# Fitting a nanobody to a GxxExxY protein

How can a binder grip a surface where greasy side chains, exposed backbone and charges of both signs lie close together? Nonpolar groups benefit from burial, while polar groups need partners to replace the water they lose. This is the problem posed by a patch of helices and loops on the GxxExxY protein from Gemmatimonas sp.

Target sequence: MMDDSLTDGITADVVDASIQIHRDLGPGLLEWVYELPLKDEIERRGYVVERQKELPLTYRGRTLNHAFRMDLLVNGRILVEVKSSERPSRVHARELFTSLRIMRLPVGLVTNFGLDRMIDGSNRVTTQRFVP

Starting nanobody: QVQLQESGGGLVQPGGSLRLSCAASGTTLSSLTLGWYRQAPGKERELVASIYGRSKTKYAESVEGRFTISRDNVKNTLYLQMNSLKPEDTAMYYCRDEVSGSWGQGTQVTVSS

Predicted complex (target, then binder):
Amino acid sequence: MMDDSLTDGITADVVDASIQIHRDLGPGLLEWVYELPLKDEIERRGYVVERQKELPLTYRGRTLNHAFRMDLLVNGRILVEVKSSERPSRVHARELFTSLRIMRLPVGLVTNFGLDRMIDGSNRVTTQRFVP
Amino acid sequence: QVQLQESGGGLVQPGGSLRLSCAASGTTLSSLTLGWYRQAPGKERELVASIYGRSKTKYAESVEGRFTISRDNVKNTLYLQMNSLKPEDTAMYYCRDEVSGSWGQGTQVTVSS
């Protein structure tokens, strides 16, 4: 498991990258428009990013290929969901939590470009912080 | 696959210095996010220093100001310069590629009089 302080540093870089993209492009564009610029900026900052990675889902003994697709995966550990919605990012954080559990990933980030301020559109989600 | 090999450990007196090396092979791209960890007997493995992004570094509080992480991207080699060594720094030191999760086999550092 990647150290918590290193993960914090990387997620801060992702948030800062999303703020830059949001400032440059403004809100209200389609989600996929933000994905590539965000991927490029994260890579420029020195990280490995996989885009549109598909995950098979096993359900009742059957494997459903291409059943789930993640937006961005940073350094193989941090799932970044890209949204362009006027709805609160808390709704999208619940979807991200489910994705993290399916993917067995410890950390994710909602980046919602649809709000006036990017800071209101950023939510970090972790599955490991709820351990009793 | 990324393969990691540490070297440069040894026995040193308190206040001394050592430079650890970690040679990486298998790919050049994963070297951008790397870390040094250590494990003392009876303790859990802990992060000592990491290098991430283009040039960002992070250090454990206990080593900050004394240790310096660096890398040579041409040689795919990670370094840990350890100065002002203390007996508390005695441990097995491991390098890790944080992207692949691969570990080296470790190199022993022993600081004693």

All structures and outcomes here come from comparing computed models, and none is measured. Numbering runs sequentially along each chain and follows no antibody scheme. Each trial alters the current lead, initially the starting nanobody.

## Trial 1: leucine 32 to serine, lysine 56 to serine

Q: If the current lead acquires both serines, which way does predicted binding move?

A: Downward, most likely. The binder's Leu32, in CDR1, rests against target Gly46, while its Lys56, in CDR2, forms a salt bridge with target Asp13. The variant cannot be placed reliably. Serine offers neither bulk nor charge, and either loss could be responsible.

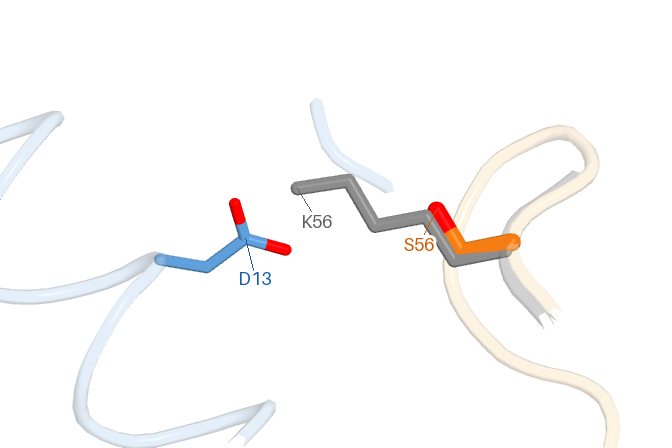
Lysine 56 to serine near target Asp13, overlaid on the earlier pose, with the old side chain gray, the new orange and the target blue. Throughout, dashed lines are the polar contacts of just the one model drawn; only those that persist from model to model count as bonds in the text.

## Trial 2: tyrosine 52 to asparagine

Q: With this CDR2 substitution as the only difference, would predicted binding stay the same?

A: No, it would decrease. The binder's Tyr52 lies against target Leu6, Gly9 and Tyr47, and with asparagine the pose becomes uncertain. A broad ring can cover a helix where glycine leaves room; a small amide probably cannot.

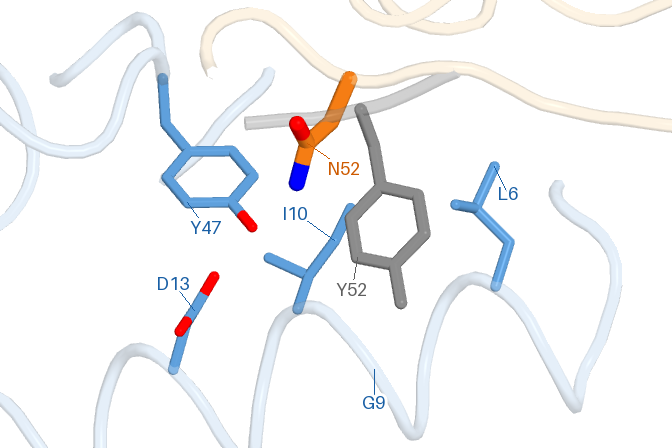
Tyrosine 52 to asparagine, overlaid on the earlier pose, near target Leu6, Gly9 and Tyr47.

## Trial 3: glutamate 98 to asparagine

Q: Might this CDR3 variant be expected to bind more poorly?

A: Yes, poorer binding is expected. The binder's Glu98 leans on target Leu6, and the variant finds no dependable placement. Losing the negative charge may matter, although that contact alone does not explain why.

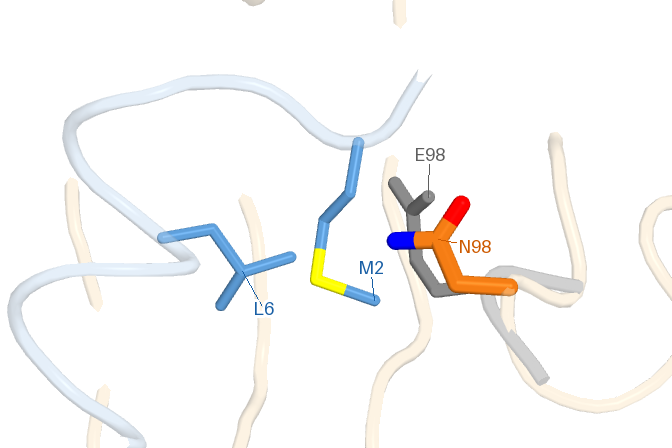
Glutamate 98 to asparagine, overlaid on the earlier pose, near target Met2 and Leu6.

## Trial 4: lysine 58 to isoleucine, glutamate 98 to aspartate

Q: Do these substitutions reduce predicted affinity?

A: No, it seems to increase, and this becomes the current lead. In CDR2, Ile58 touches target Ser5 as lysine does. Asp98 trades the Leu6 contact for a hydrogen bond to target Asn75 and a salt bridge with Arg77, though it also approaches the like-charged Asp3. The binder's Arg54 and Val99 gain contact with target Gly46 and Val48, respectively. The shorter acid plausibly positions its charge better, but the substitutions are tested together.

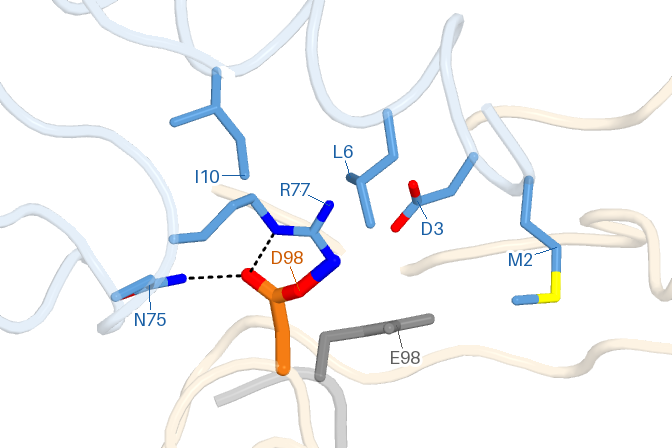
Glutamate 98 to aspartate, with target Asp3, Leu6, Asn75 and Arg77.

## Trial 5: valine 99 to alanine

Q: Does this CDR3 substitution damage modelled binding?

A: It doesn't; predicted binding improves, and Ala99 joins the current lead. Both side chains touch target Val48 and Asn75, so the contacts do not explain the gain. Perhaps a lone methyl group fits more comfortably.

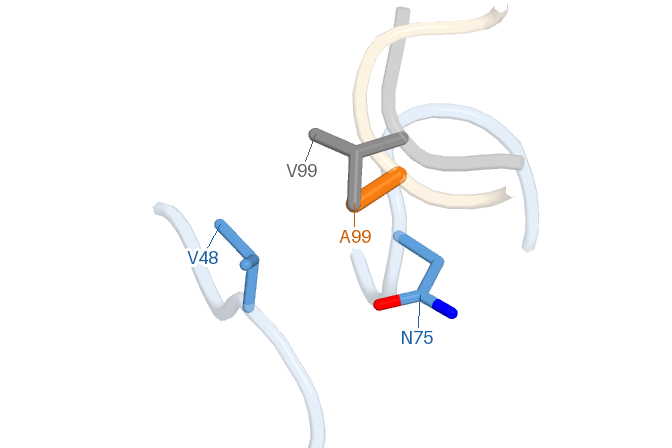
Valine 99 to alanine beside target Val48 and Asn75.

## Trial 6: serine 50 to leucine, arginine 54 to tyrosine, alanine 99 to serine

Q: Suppose the current lead takes all three: where does predicted binding go?

A: Sharply downward, with no trustworthy pose. In the current lead, CDR2's Ser50 touches target Leu6, and Ala99 meets target Val48 and Asn75. The binder's Arg54 hydrogen-bonds to the backbone of target Glu43 and Arg44 and lies along Arg45 and Gly46. Crowding, lost hydrogen bonds or added polarity could each contribute.

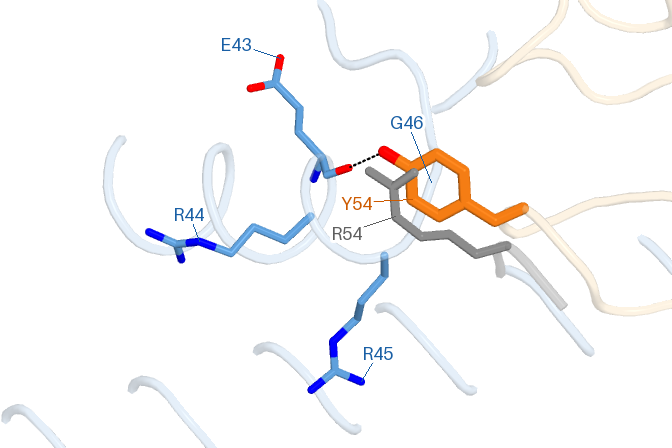
Arginine 54 to tyrosine, with target Glu43, Arg44, Arg45 and Gly46.

## Trial 7: aspartate 98 to serine

Q: If only this residue differs, does expected binding hold steady?

A: No, it falls steeply, and the model cannot settle on a placement. The binder's Asp98 engages target Asn75 and Arg77. Serine can hydrogen-bond but cannot form a salt bridge. Together with the asparagine result, this suggests that the position needs negative charge.

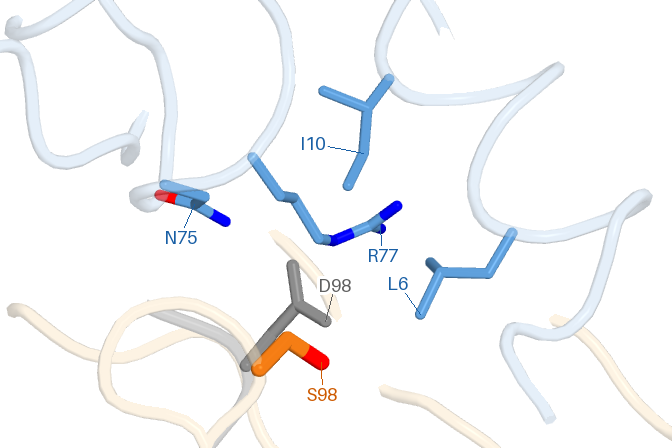
Aspartate 98 to serine, overlaid on the earlier pose, near target Asn75 and Arg77.

## Trial 8: glycine 53 to asparagine

Q: Should we expect poorer binding from this CDR2 variant?

A: Yes, much poorer binding is predicted. The backbone of the binder's Gly53 hydrogen-bonds to target Tyr47, whereas the variant has no clear pose. A side chain may obstruct this close approach or disfavor a bend that glycine permits.

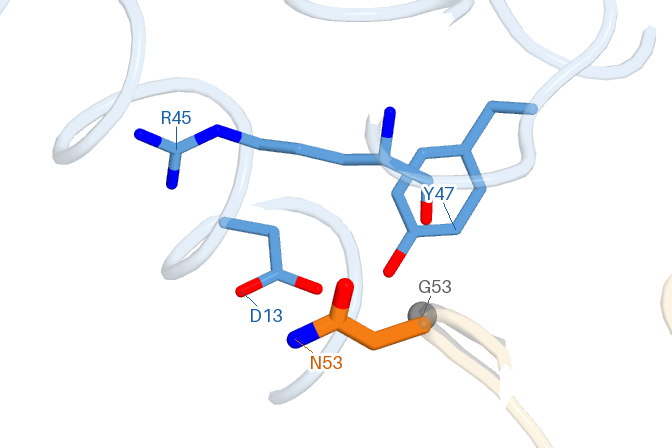
Glycine 53 to asparagine, overlaid on the earlier pose, near target Asp13, Arg45 and Tyr47.

## Trial 9: arginine 54 to asparagine

Q: Does this substitution lower computed affinity?

A: Yes, it seems to drop greatly, and the placement becomes unreliable. The binder's Arg54 reaches the backbone of target Glu43 and Arg44 at a helix end, where carbonyls typically welcome a positively charged donor. Asparagine, like the earlier tyrosine, probably cannot supply that combination of reach and charge.

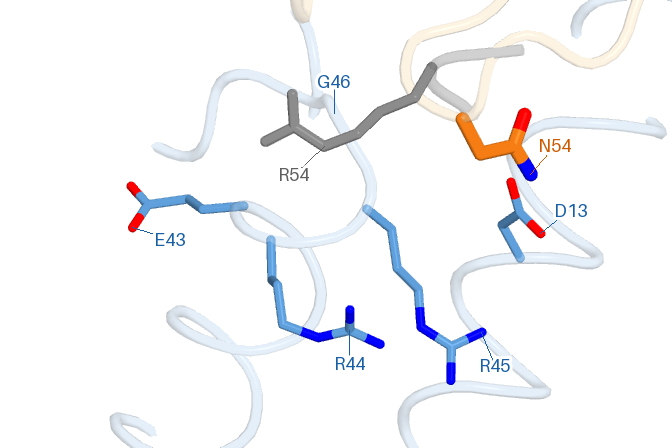
Arginine 54 to asparagine, overlaid on the earlier pose, near target Glu43, Arg44 and Arg45.

## Trial 10: leucine 32 to tyrosine, lysine 56 to leucine

Q: Is modelled binding harmed by this pair?

A: It is; predicted binding suffers badly, and no convincing pose emerges. The binder's Leu32 only grazes target Gly46, while its Lys56 pairs with target Asp13. Both variants that remove this salt bridge do worse, which implicates lysine, but both also alter position 32.

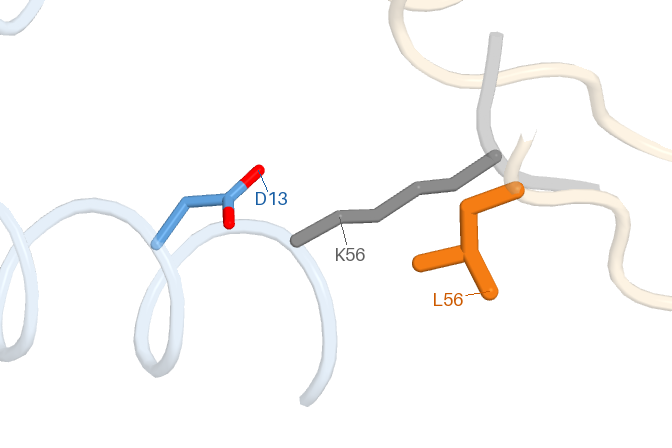
Lysine 56 to leucine, overlaid on the earlier pose, near target Asp13.

## Trial 11: serine 31 to proline

Q: Were the current lead to gain this CDR1 proline, how would predicted binding shift?

A: Downward, most likely. Either residue merely brushes target Gly46 and Tyr47. The binder's Arg54 loses its hydrogen bond to the backbone of target Glu43, though that need not be the cause. Proline may constrain the loop unfavorably.

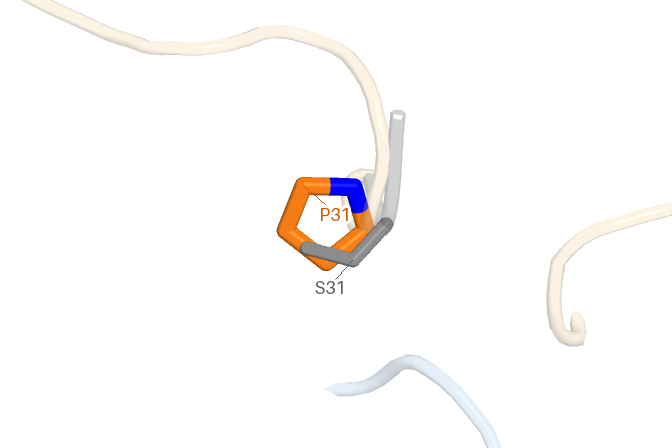
Serine 31 to proline, with no target residue close enough to be drawn.

## Trial 12: glycine 53 to aspartate

Q: With this change alone, would computed binding remain the same?

A: No, it would decrease greatly. The model cannot reliably place the variant, whereas the binder's Gly53 makes a backbone hydrogen bond to target Tyr47. Neutral and acidic replacements both fare badly, pointing to space or backbone shape as the likely constraint.

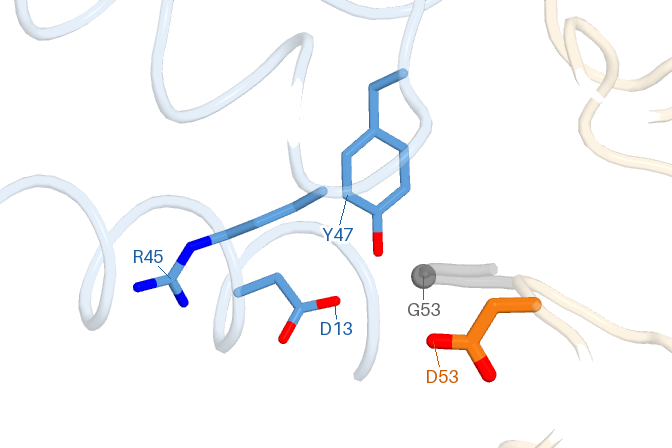
Glycine 53 to aspartate, overlaid on the earlier pose, near target Asp13, Arg45 and Tyr47.

## Trial 13: leucine 29 to isoleucine, leucine 32 to arginine, isoleucine 58 to lysine

Q: Might this variant be expected to bind less well?

A: No; it should bind better, and all three substitutions enter the current lead. Position 29, in CDR1, has no persistent target contact either way. Arg32 skims target Gly46, as leucine does, and also Val48, while the restored Lys58 still touches target Ser5. These small differences do not explain the gain. The binder's Arg54 again loses its bond to target Glu43, so that bond appears dispensable.

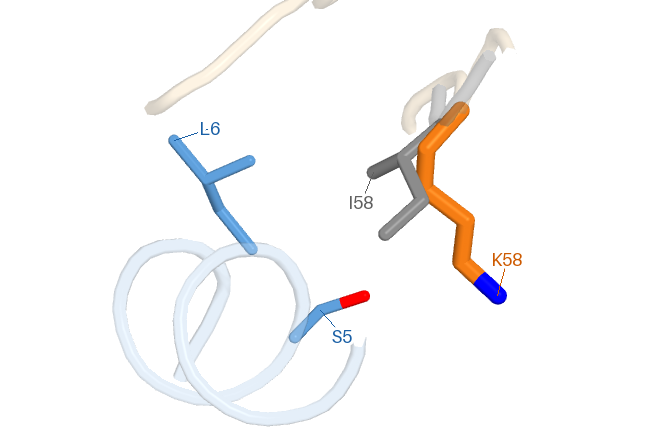
Isoleucine 58 to lysine beside target Ser5 and Leu6.

## Trial 14: serine 50 to asparagine

Q: Does this substitution weaken predicted affinity?

A: Yes, it seems to decrease. The binder's Asn50 keeps the contact with target Leu6 and adds a hydrogen bond to Asp3, so the contacts alone do not account for the decline. Fitting and dehydrating a larger group may cost more than the new bond repays.

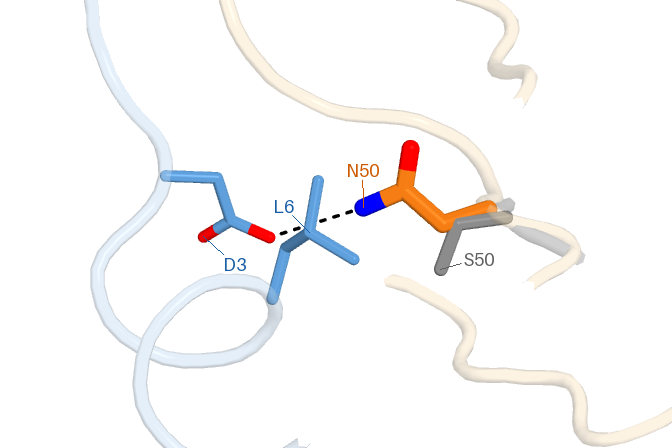
Serine 50 to asparagine beside target Asp3 and Leu6.

## Trial 15: aspartate 98 to glutamate, alanine 99 to valine

Q: Does restoring these CDR3 residues impair modelled binding?

A: It does; predicted binding suffers greatly. Glu98 keeps the salt bridge with target Arg77 but loses the hydrogen bond to Asn75, touches Leu6 and approaches the like-charged Asp4. Val99 keeps contact with target Asn75 but loses Val48, and the binder's Gly53 loses its bond to target Tyr47. The larger pair may shift the whole interface.

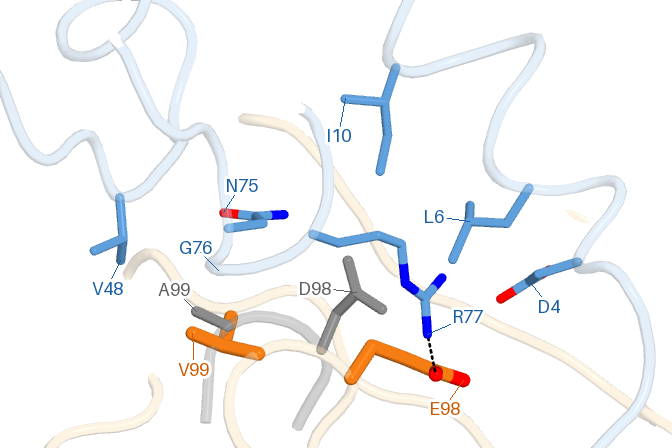
Aspartate 98 to glutamate and alanine 99 to valine, with target Asp4, Leu6, Val48, Asn75 and Arg77.

## What this target wants

The best design comes from trial 13 and carries Ile29, Arg32, Asp98 and Ala99. It has a confidently modelled interface and is predicted to bind far better than the starting nanobody.

Final sequence: QVQLQESGGGLVQPGGSLRLSCAASGTTISSRTLGWYRQAPGKERELVASIYGRSKTKYAESVEGRFTISRDNVKNTLYLQMNSLKPEDTAMYYCRDDASGSWGQGTQVTVSS

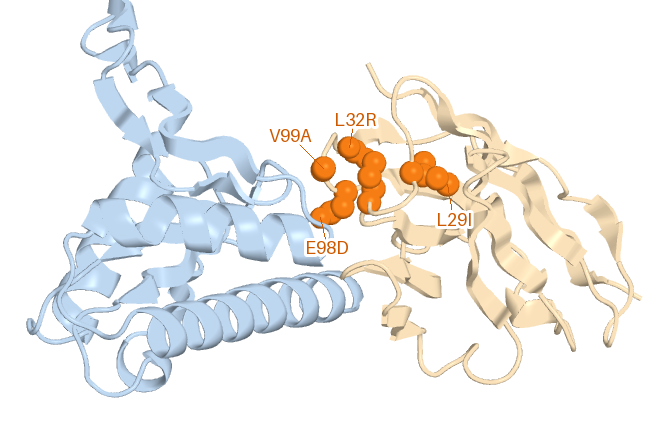
The final complex, with the target pale blue, the binder pale orange and side chains that differ from the start as orange spheres.

In CDR3, the predictions favor a short acid at position 98, facing target Asn75 and Arg77, and a small alanine at 99 against target Val48. In CDR2, they favor serine at 50 and an aromatic ring at 52 over target Leu6, glycine at 53 beside target Tyr47, and arginine at 54 for the backbone of target Arg44 and Arg45. Lysine at 56 probably suits target Asp13, though it is never tested alone. Position 58 accepts lysine or isoleucine.

The binder's Thr33 also hydrogen-bonds to target Asn75, and its framework touches target Met2 and Pro132, but no trial varies those binder positions.

The predictions argue against neutralizing position 98, enlarging 98 and 99 together, adding a side chain at 53, or placing proline at 31 or asparagine at 50, 52 or 54.